The target is a DUF4430 domain-containing protein from a candidate division KSB1 bacterium, and the sequence used here may be just one domain of it. Its site combines a short stretch of strand with neighbouring loops, and presents aromatic side chains among several lysines and arginines. The binder is a 115-residue nanobody. Every structure and binding outcome described here is a computational prediction, not a measurement.

Target sequence: MTIRHTRLKWFLSLFFVLLGWSFTAAQTANEVSVTIEIFADSTNHLVATLRVPAGANAREVMDKHFKMDYADFTHRFVSGIAGFKAAAKDRKFWKLEIDGEASKVGIAEVKITKPMRLRWVMASF

Starting nanobody: QVQLVESGGGLVQAGGSLRLSCAASGFTTSERIVAWYRQAPGKEREWVAAIFTITGSTKYADSVKGRFTISRDNAKNTVYLQMNSLKPEDTAVYYCYVYQFQDYWGQGTQVTVSA

A model of the two together, with the target as the first chain:
Amino acid sequence: MTIRHTRLKWFLSLFFVLLGWSFTAAQTANEVSVTIEIFADSTNHLVATLRVPAGANAREVMDKHFKMDYADFTHRFVSGIAGFKAAAKDRKFWKLEIDGEASKVGIAEVKITKPMRLRWVMASF
Amino acid sequence: QVQLVESGGGLVQAGGSLRLSCAASGFTTSERIVAWYRQAPGKEREWVAAIFTITGSTKYADSVKGRFTISRDNAKNTVYLQMNSLKPEDTAVYYCYVYQFQDYWGQGTQVTVSA
Repeated sequence: MTIRHTRLKWFLSLFFVLLGWSFTAAQTANEVSVTIEIFADSTNHLVATLRVPAGANAREVMDKHFKMDYADFTHRFVSGIAGFKAAAKDRKFWKLEIDGEASKVGIAEVKITKPMRLRWVMASF
Repeated sequence: QVQLVESGGGLVQAGGSLRLSCAASGFTTSERIVAWYRQAPGKEREWVAAIFTITGSTKYADSVKGRFTISRDNAKNTVYLQMNSLKPEDTAVYYCYVYQFQDYWGQGTQVTVSA
């Protein structure tokens, strides 16, 4: 009877080792680099490169690392970044570009699933 | 698909009025900047008026303040430009512009103001 229980014990030990490696590999693979560029004007240009969990919400990343101002209580219309305000009286607003292309969605709907560049440009209408 | 349809242009005598409409469809959310631009022959396109649809805030070019009014009907996804006391200098093609994460331009509607 003792010999048969030894086989089960070895099987469970191998399981723990494999699970340990899986957890370590998954944690290592789950960070991505995001470059955040804030272009307020020709003399006010900030660049930050951050490591964030893969799938991180980009608005949460912005809120954590920068002073963000929003024109609305749902925080979907960005009016200020890092102290640079896009004042409506000056016909200014913040545009978002992702990897050199105008974003098709608002910052709250952007997930950082791979290395990417988020570029904010102060624009006029 | 995002679509902008301008309407309400035409021929009017100086001192008259027109109301332009910009009907928007295919947008995923309601927050946007809507503006009217105009372009006279041989001139660069110029900004006329804007509305921030979430806040209702409006802005006007100095040349139209007191004569033009931009407004919205969010239920219809439509923005209006009421143009009063029209002058021959207001003659242009008027373009609806929408910003919602990307820039969108309408095809334009002609406004002609005769003396």

Numbering runs sequentially along each chain rather than following an antibody scheme, and mutations always refer to the binder. In the starting model, the binder's I33, W47, A50 and F52 gather around the target's F125, while its E31 forms a salt bridge with the target's R76. In CDR3, Y99 and D103 meet the target's strand at K95, and F101 and Q102 reach the target loop around K104. Each trial is built on and compared with the current lead, which is the best design up to that point and initially the starting nanobody.

Trial 1 is Y99W, and predicted binding is reduced. The binder's Y99, in CDR3, lies against the target's F93 and K95. With tryptophan there, the complex can no longer be modelled reliably, so there are no new contacts to inspect. The larger indole may fit poorly beside the strand, or the tyrosine hydroxyl may be missed. The mutation is dropped.

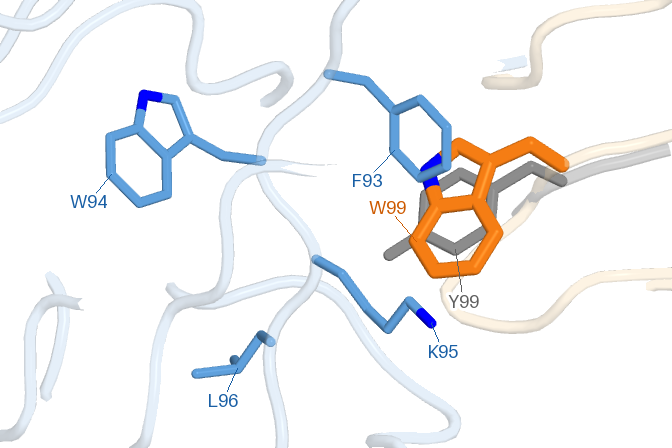
Y99W beside target residues F93, W94, K95 and L96, with the old side chain in gray, the new one in orange and the target's residues in blue. In every panel, a dashed line is a polar contact in that particular model; the text counts only contacts that most of the models share.

Trial 2, F52G, is predicted to be deleterious. In CDR2, the binder's F52 spans the target's F77, A88 and F125, and the glycine variant has no dependable docked arrangement. Removing the ring presumably leaves a gap in this hydrophobic cluster and may also loosen the backbone. F52 stays.

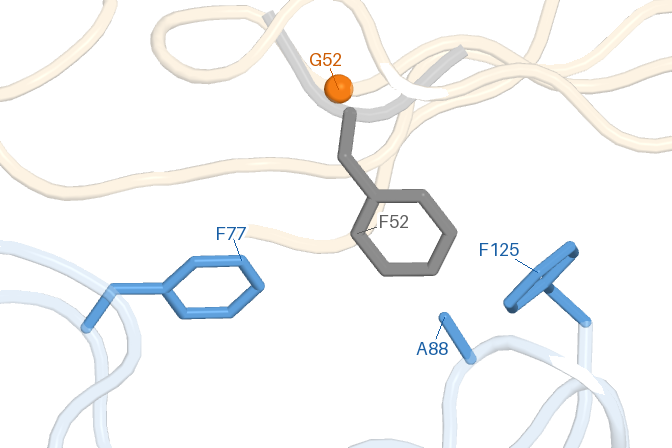
F52G, with the variant laid onto the earlier design's pose, near target residues F77, A88 and F125.

In trial 3, I33L+I54H+F101E underperforms in silico. Beforehand, the binder's I33 (CDR1) touches the target's F77, F93 and F125, I54 (CDR2) touches the target's D72, and F101 (CDR3) covers the target's K104, V105 and G106. Afterwards, the binder's placement is uncertain. Replacing a ring with a carboxylate could be costly even near a lysine, but with three simultaneous changes no single one can be blamed. None is kept.

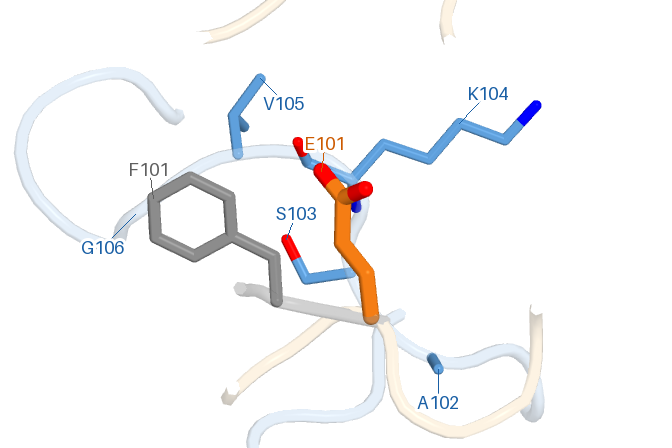
F101E next to the target loop from A102 to G106.

With Y99R+F101M+Q102D in trial 4, the modelled interaction gets weaker. This removes the CDR3 rings that rest on the target's F93 and K95 and on its K104 to G106 loop, along with the glutamine touching the target's K104. No trustworthy complex emerges. An arginine near the target's K95 could be repelled, and the flat aromatic surfaces may be missed, though these effects cannot be separated. The current lead stands.

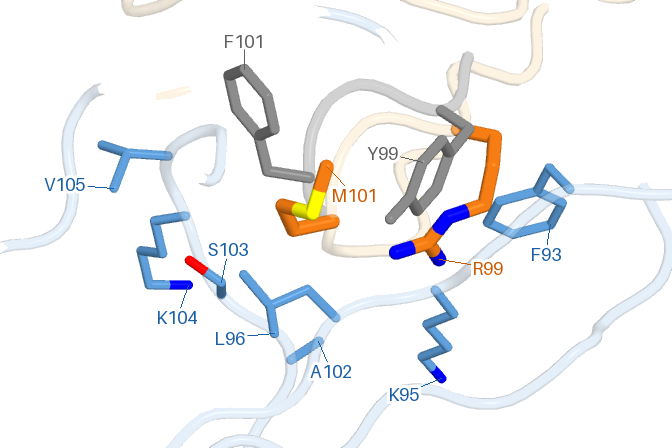
F101M and Y99R with target residues F93, K95, L96 and A102 to V105.

Trial 5, D103Y, is predicted to diminish binding. The binder's D103, in CDR3, forms a salt bridge with the target's K95, and the tyrosine variant fails to settle convincingly on the target. Tyrosine is both neutral and much bulkier, so lost charge pairing and crowding are each plausible causes. The aspartate is retained.

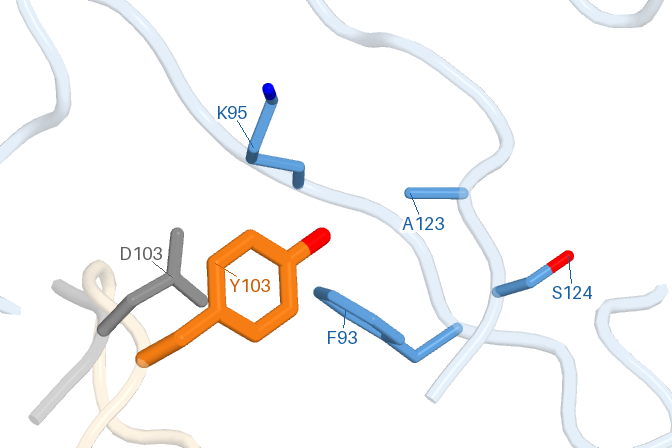
D103Y near target residues F93, K95, A123 and S124.

For trial 6, I33V+A50P+F101I, predicted binding is reduced. The binder's I33 and A50 (CDR2) both contact the target's F125, and its F101 lies over the target's K104 to G106. How the variant would dock is unclear. Valine shortens one side chain, proline constrains the backbone and removes an amide hydrogen, and isoleucine replaces a flat ring with a branched group. Any of these might contribute, and all are discarded.

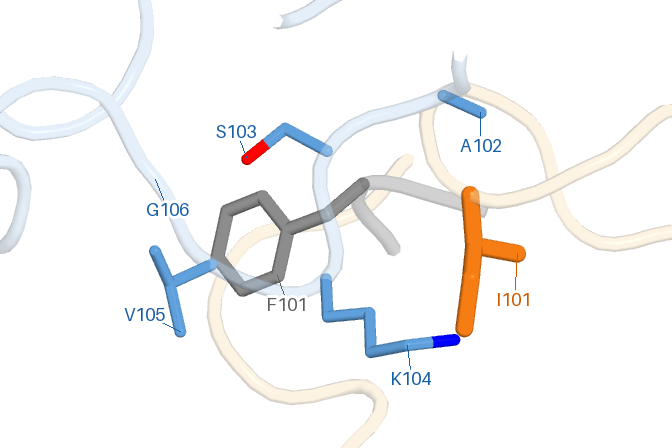
F101I beside target residues A102 to G106.

Trial 7, F101Y, is predicted to boost binding by a large margin. The binder's tyrosine touches the same target residues as the phenylalanine did, namely K104, V105 and G106, so the contacts do not explain the gain. One possibility is that the hydroxyl suits the polar surroundings of this loop while the ring preserves the fit, although no new hydrogen bond is evident. This variant becomes the current lead.

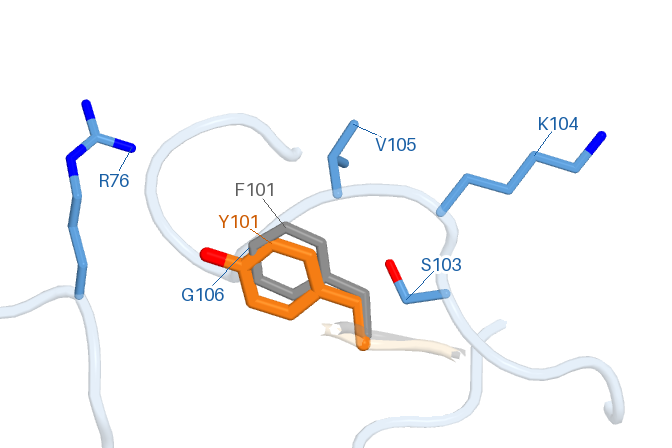
F101Y with target residues R76 and S103 to G106.

Trial 8, E31Q, underperforms the current lead in silico. The binder's E31, in CDR1, sits against the target's R76 and F77, whereas glutamine makes no persistent contact. The binder's R32 now touches the target's F77, and its Q102 loses the target's K104. Since glutamine is nearly the same size as glutamate, the negative charge may be what holds this position near the target's arginine. E31 is kept.

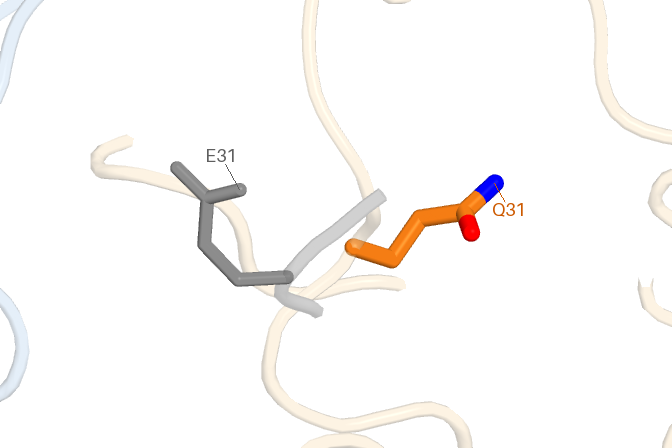
E31Q, with the old binder laid onto the new pose and no target residue close enough to be drawn.

In trial 9, Y101Q, the modelled interaction gets much weaker. The binder's tyrosine covers the target's K104, V105 and G106, and with glutamine the complex loses any well-defined arrangement. Glutamine can form hydrogen bonds but has no broad, rigid face, which suggests that polarity alone is not enough against this loop. The current lead does not change.

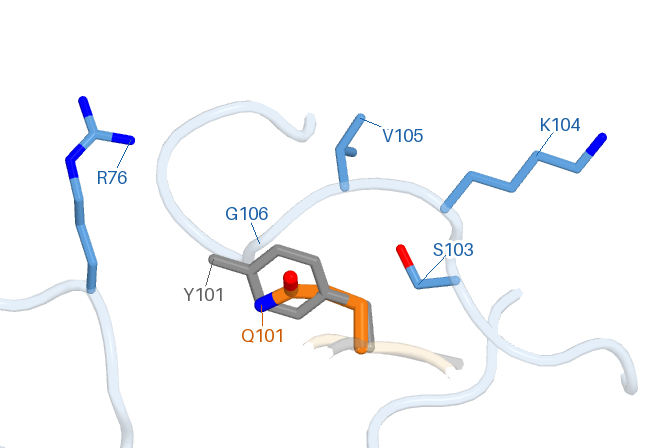
Y101Q near target residues R76 and S103 to G106.

Trial 10, Y101M, is predicted to be strongly deleterious. The same contacts with the target's K104 to G106 are at stake, and again the binder cannot be placed with any certainty. Methionine is hydrophobic but flexible, so a greasy side chain alone does not seem sufficient either. Tyrosine remains at binder position 101.

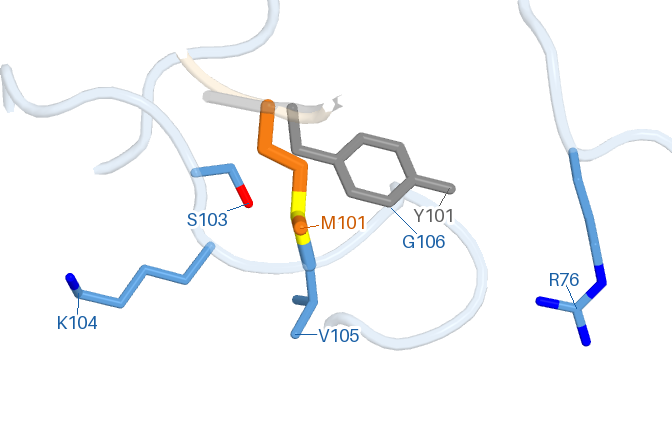
Y101M alongside target residues R76 and S103 to G106.

With Y99E in trial 11, predicted binding is greatly reduced. The binder's Y99 touches both F93 and K95 of the target, but glutamate keeps only F93 and forms no salt bridge with the lysine. Other contacts shift as well: the binder's I54 picks up the target's F77, its Q100 picks up F77 and F93, and its E31 loses F77. A ring lying along the lysine's hydrocarbon stem apparently serves better here than an opposite charge. The mutation is not carried forward.

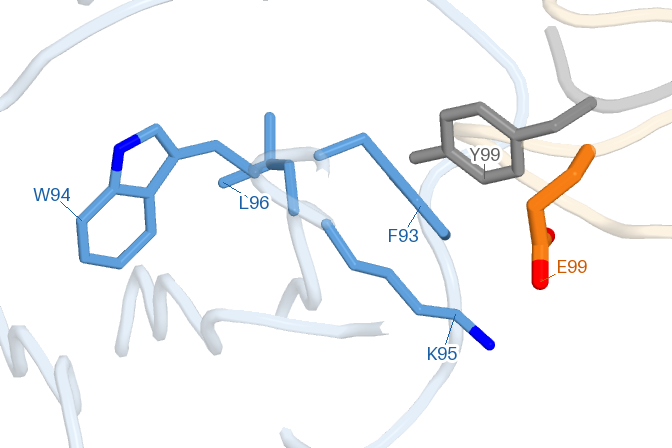
Y99E against the target strand from F93 to L96.

Trial 12, I33L+K59Y+Q102E, outperforms the current lead in silico. At binder position 33, isoleucine touches the target's F77 and F93 in that lead, and leucine touches F93 and F125 instead. In CDR2, the binder's K59 only grazes the target's A88, K89 and R91, whereas tyrosine rests properly on A88 and K89. At binder position 102, a simple contact with the target's K104 becomes a salt bridge.

Each change has a plausible rationale. Leucine's different branching may fit the aromatic cluster better, tyrosine removes a positive charge from a basic neighbourhood, and glutamate complements a lysine. This trial cannot divide the credit, and all three pass into the new current lead.

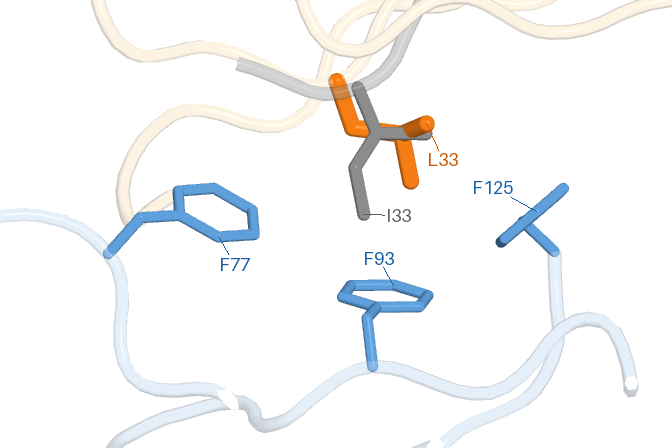
I33L among target residues F77, F93 and F125.

Trial 13, Y101T, is predicted to diminish binding. The binder's threonine keeps contact with the target's K104 and V105 and hydrogen bonds to the backbone of its S103 and K104, but loses the contact tyrosine makes with G106. Those hydrogen bonds may help keep the complex defined, yet they do not appear to make up for the ring's coverage. Y101 stays.

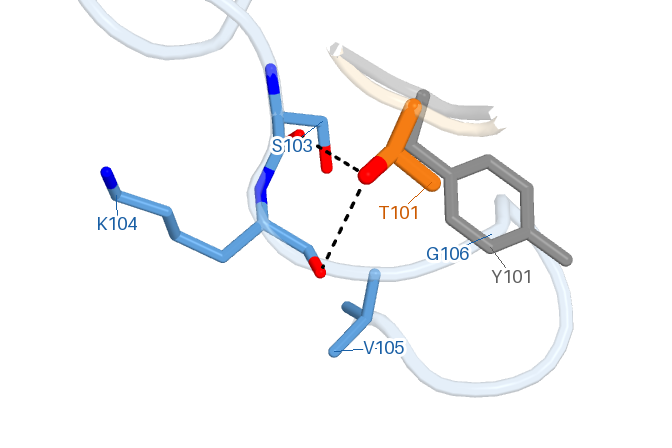
Y101T next to target residues S103 to G106.

For trial 14, L33I+Y101F+E102R, the modelled interaction gets weaker. The binder's I33 adds the target's F77 to the F93 and F125 that leucine touches, and its F101 covers the same target loop as tyrosine. Its R102 still touches the target's K104, but puts like charges close together where there was a salt bridge. Both that repulsion and the reversal of the favorable change from trial 7 could contribute, though neither is isolated here. The set is rejected.

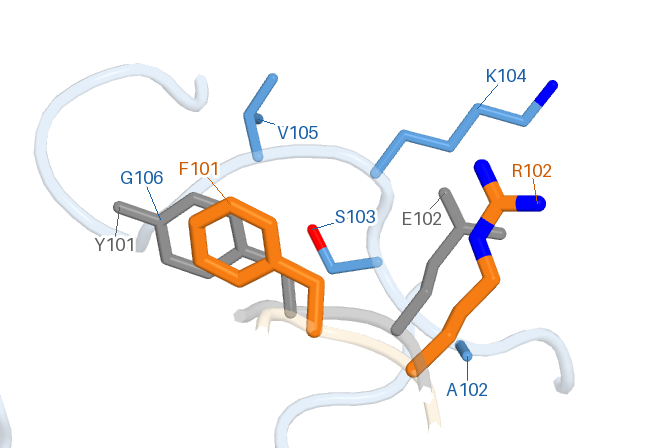
Y101F and E102R with target residues A102 to G106.

Trial 15, Y99F, is predicted to be deleterious. Tyrosine contacts the target's F93 and K95, while phenylalanine contacts F93 and F125. The binder's L33 trades the target's F125 for F77, its Q100 also reaches F77, and its E102 gains a backbone-to-backbone hydrogen bond with the target's S103. Meanwhile, the binder's Y59 loses the target's K89 and its Y101 loses the target's K104. So much rearrangement suggests that the hydroxyl helps position the ring, and with it the rest of the interface. Y99 is retained.

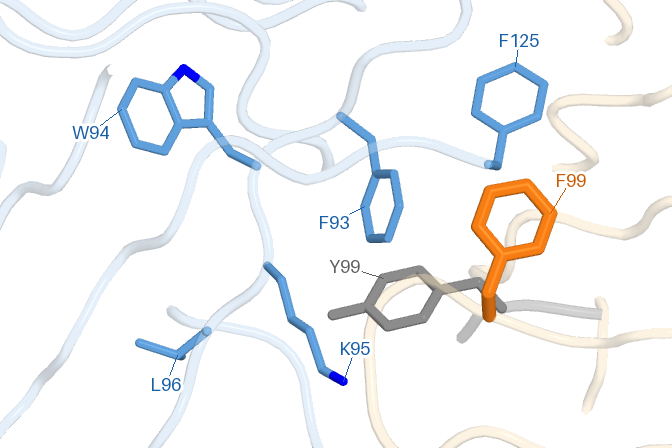
Y99F near target residues F93 to L96 and F125.

In trial 16, D103N underperforms heavily in silico. The binder's salt bridge with the target's K95 becomes a neutral hydrogen bond. Asparagine is about the size of aspartate and still reaches the lysine, which points to the charge itself as the important feature. That reading also fits D103Y, and the aspartate stays.

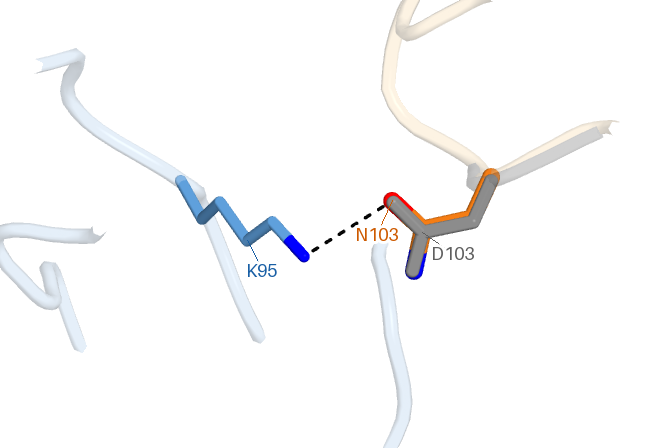
D103N facing the target's K95.

With E31F in trial 17, predicted binding is sharply reduced. In the current lead, the binder's E31 touches the target's R76 and F77 and forms a salt bridge with R76. Phenylalanine could in principle stack on either residue, but it makes no lasting contact. As with glutamine, removing the charge seems to detach this position from the target. The glutamate remains.

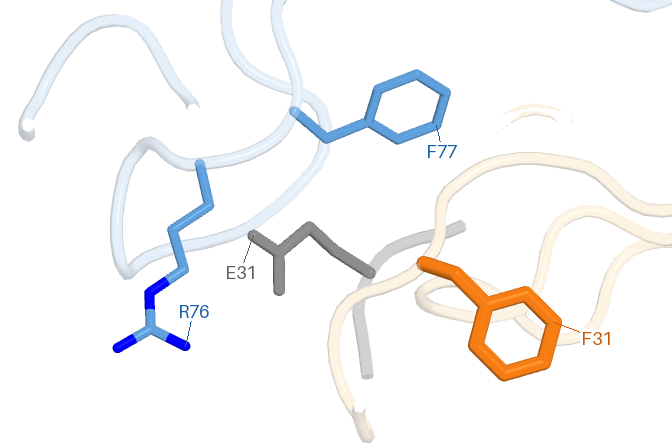
E31F with target residues R76 and F77.

Trial 18, E102Q, is predicted to be beneficial. The binder gives up its salt bridge with the target's K104, and the restored glutamine hydrogen bonds to the backbone of the target's A102. An exposed salt bridge may gain little over interaction with water, whereas an amide can donate a hydrogen bond to a backbone carbonyl, which a carboxylate cannot. This variant becomes the current lead. The result also implies that the gain in trial 12 comes from I33L, K59Y or both.

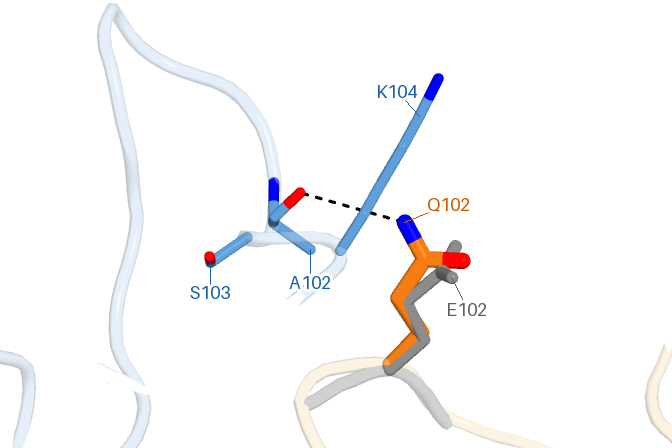
E102Q beside target residues A102, S103 and K104.

The best design overall is the one from trial 18, which differs from the start by I33L+K59Y+F101Y. Its predicted binding is greatly improved over the starting nanobody, and its interface is modelled with confidence.

Final nanobody: QVQLVESGGGLVQAGGSLRLSCAASGFTTSERLVAWYRQAPGKEREWVAAIFTITGSTYYADSVKGRFTISRDNAKNTVYLQMNSLKPEDTAVYYCYVYQYQDYWGQGTQVTVSA

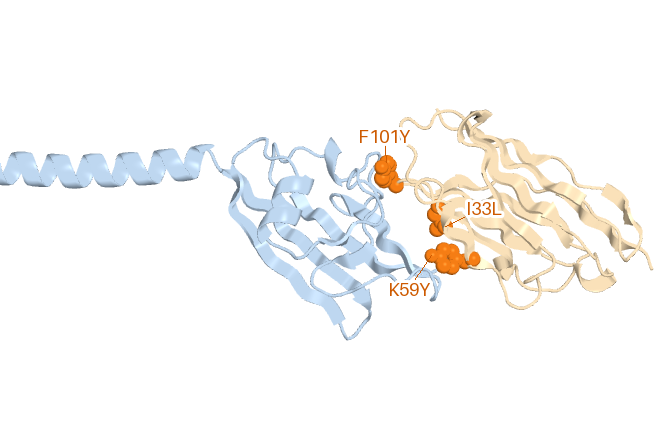
The whole final complex, with the target in pale blue, the binder in pale orange and the side chains that differ from the start as orange spheres.

For this target, the predictions favor a hydrophobic core around its F77, F93 and F125. The binder supplies this with L33 and the ring of F52, supported at the target's F125 by Y37, W47 and A50, which are not tested individually. L33 and Y59, the latter resting on the target's A88 and K89, are favored as a pair, with their separate contributions unknown.

In CDR3, the predictions favor tyrosine at both 99 and 101. The binder's Y99 lies on the target's F93 and K95 and, in the final model, hydrogen bonds to the backbone of the target's L96. Tryptophan, phenylalanine and glutamate all do worse there. The binder's Y101 covers the target's K104 to G106, and outperforms phenylalanine, glutamine, methionine and threonine.

Negative charge is favored only in particular places: D103 opposite the target's K95, and E31 near the target's R76, although that second salt bridge is not present in every model, including the final one. At binder position 102, neutral glutamine is preferred to glutamate despite the nearby lysine. On these predictions, the things to avoid are stripping the ring from binder position 52, replacing either contacting CDR3 tyrosine, neutralizing E31 or D103, and assuming that every basic residue on the target needs an acidic partner.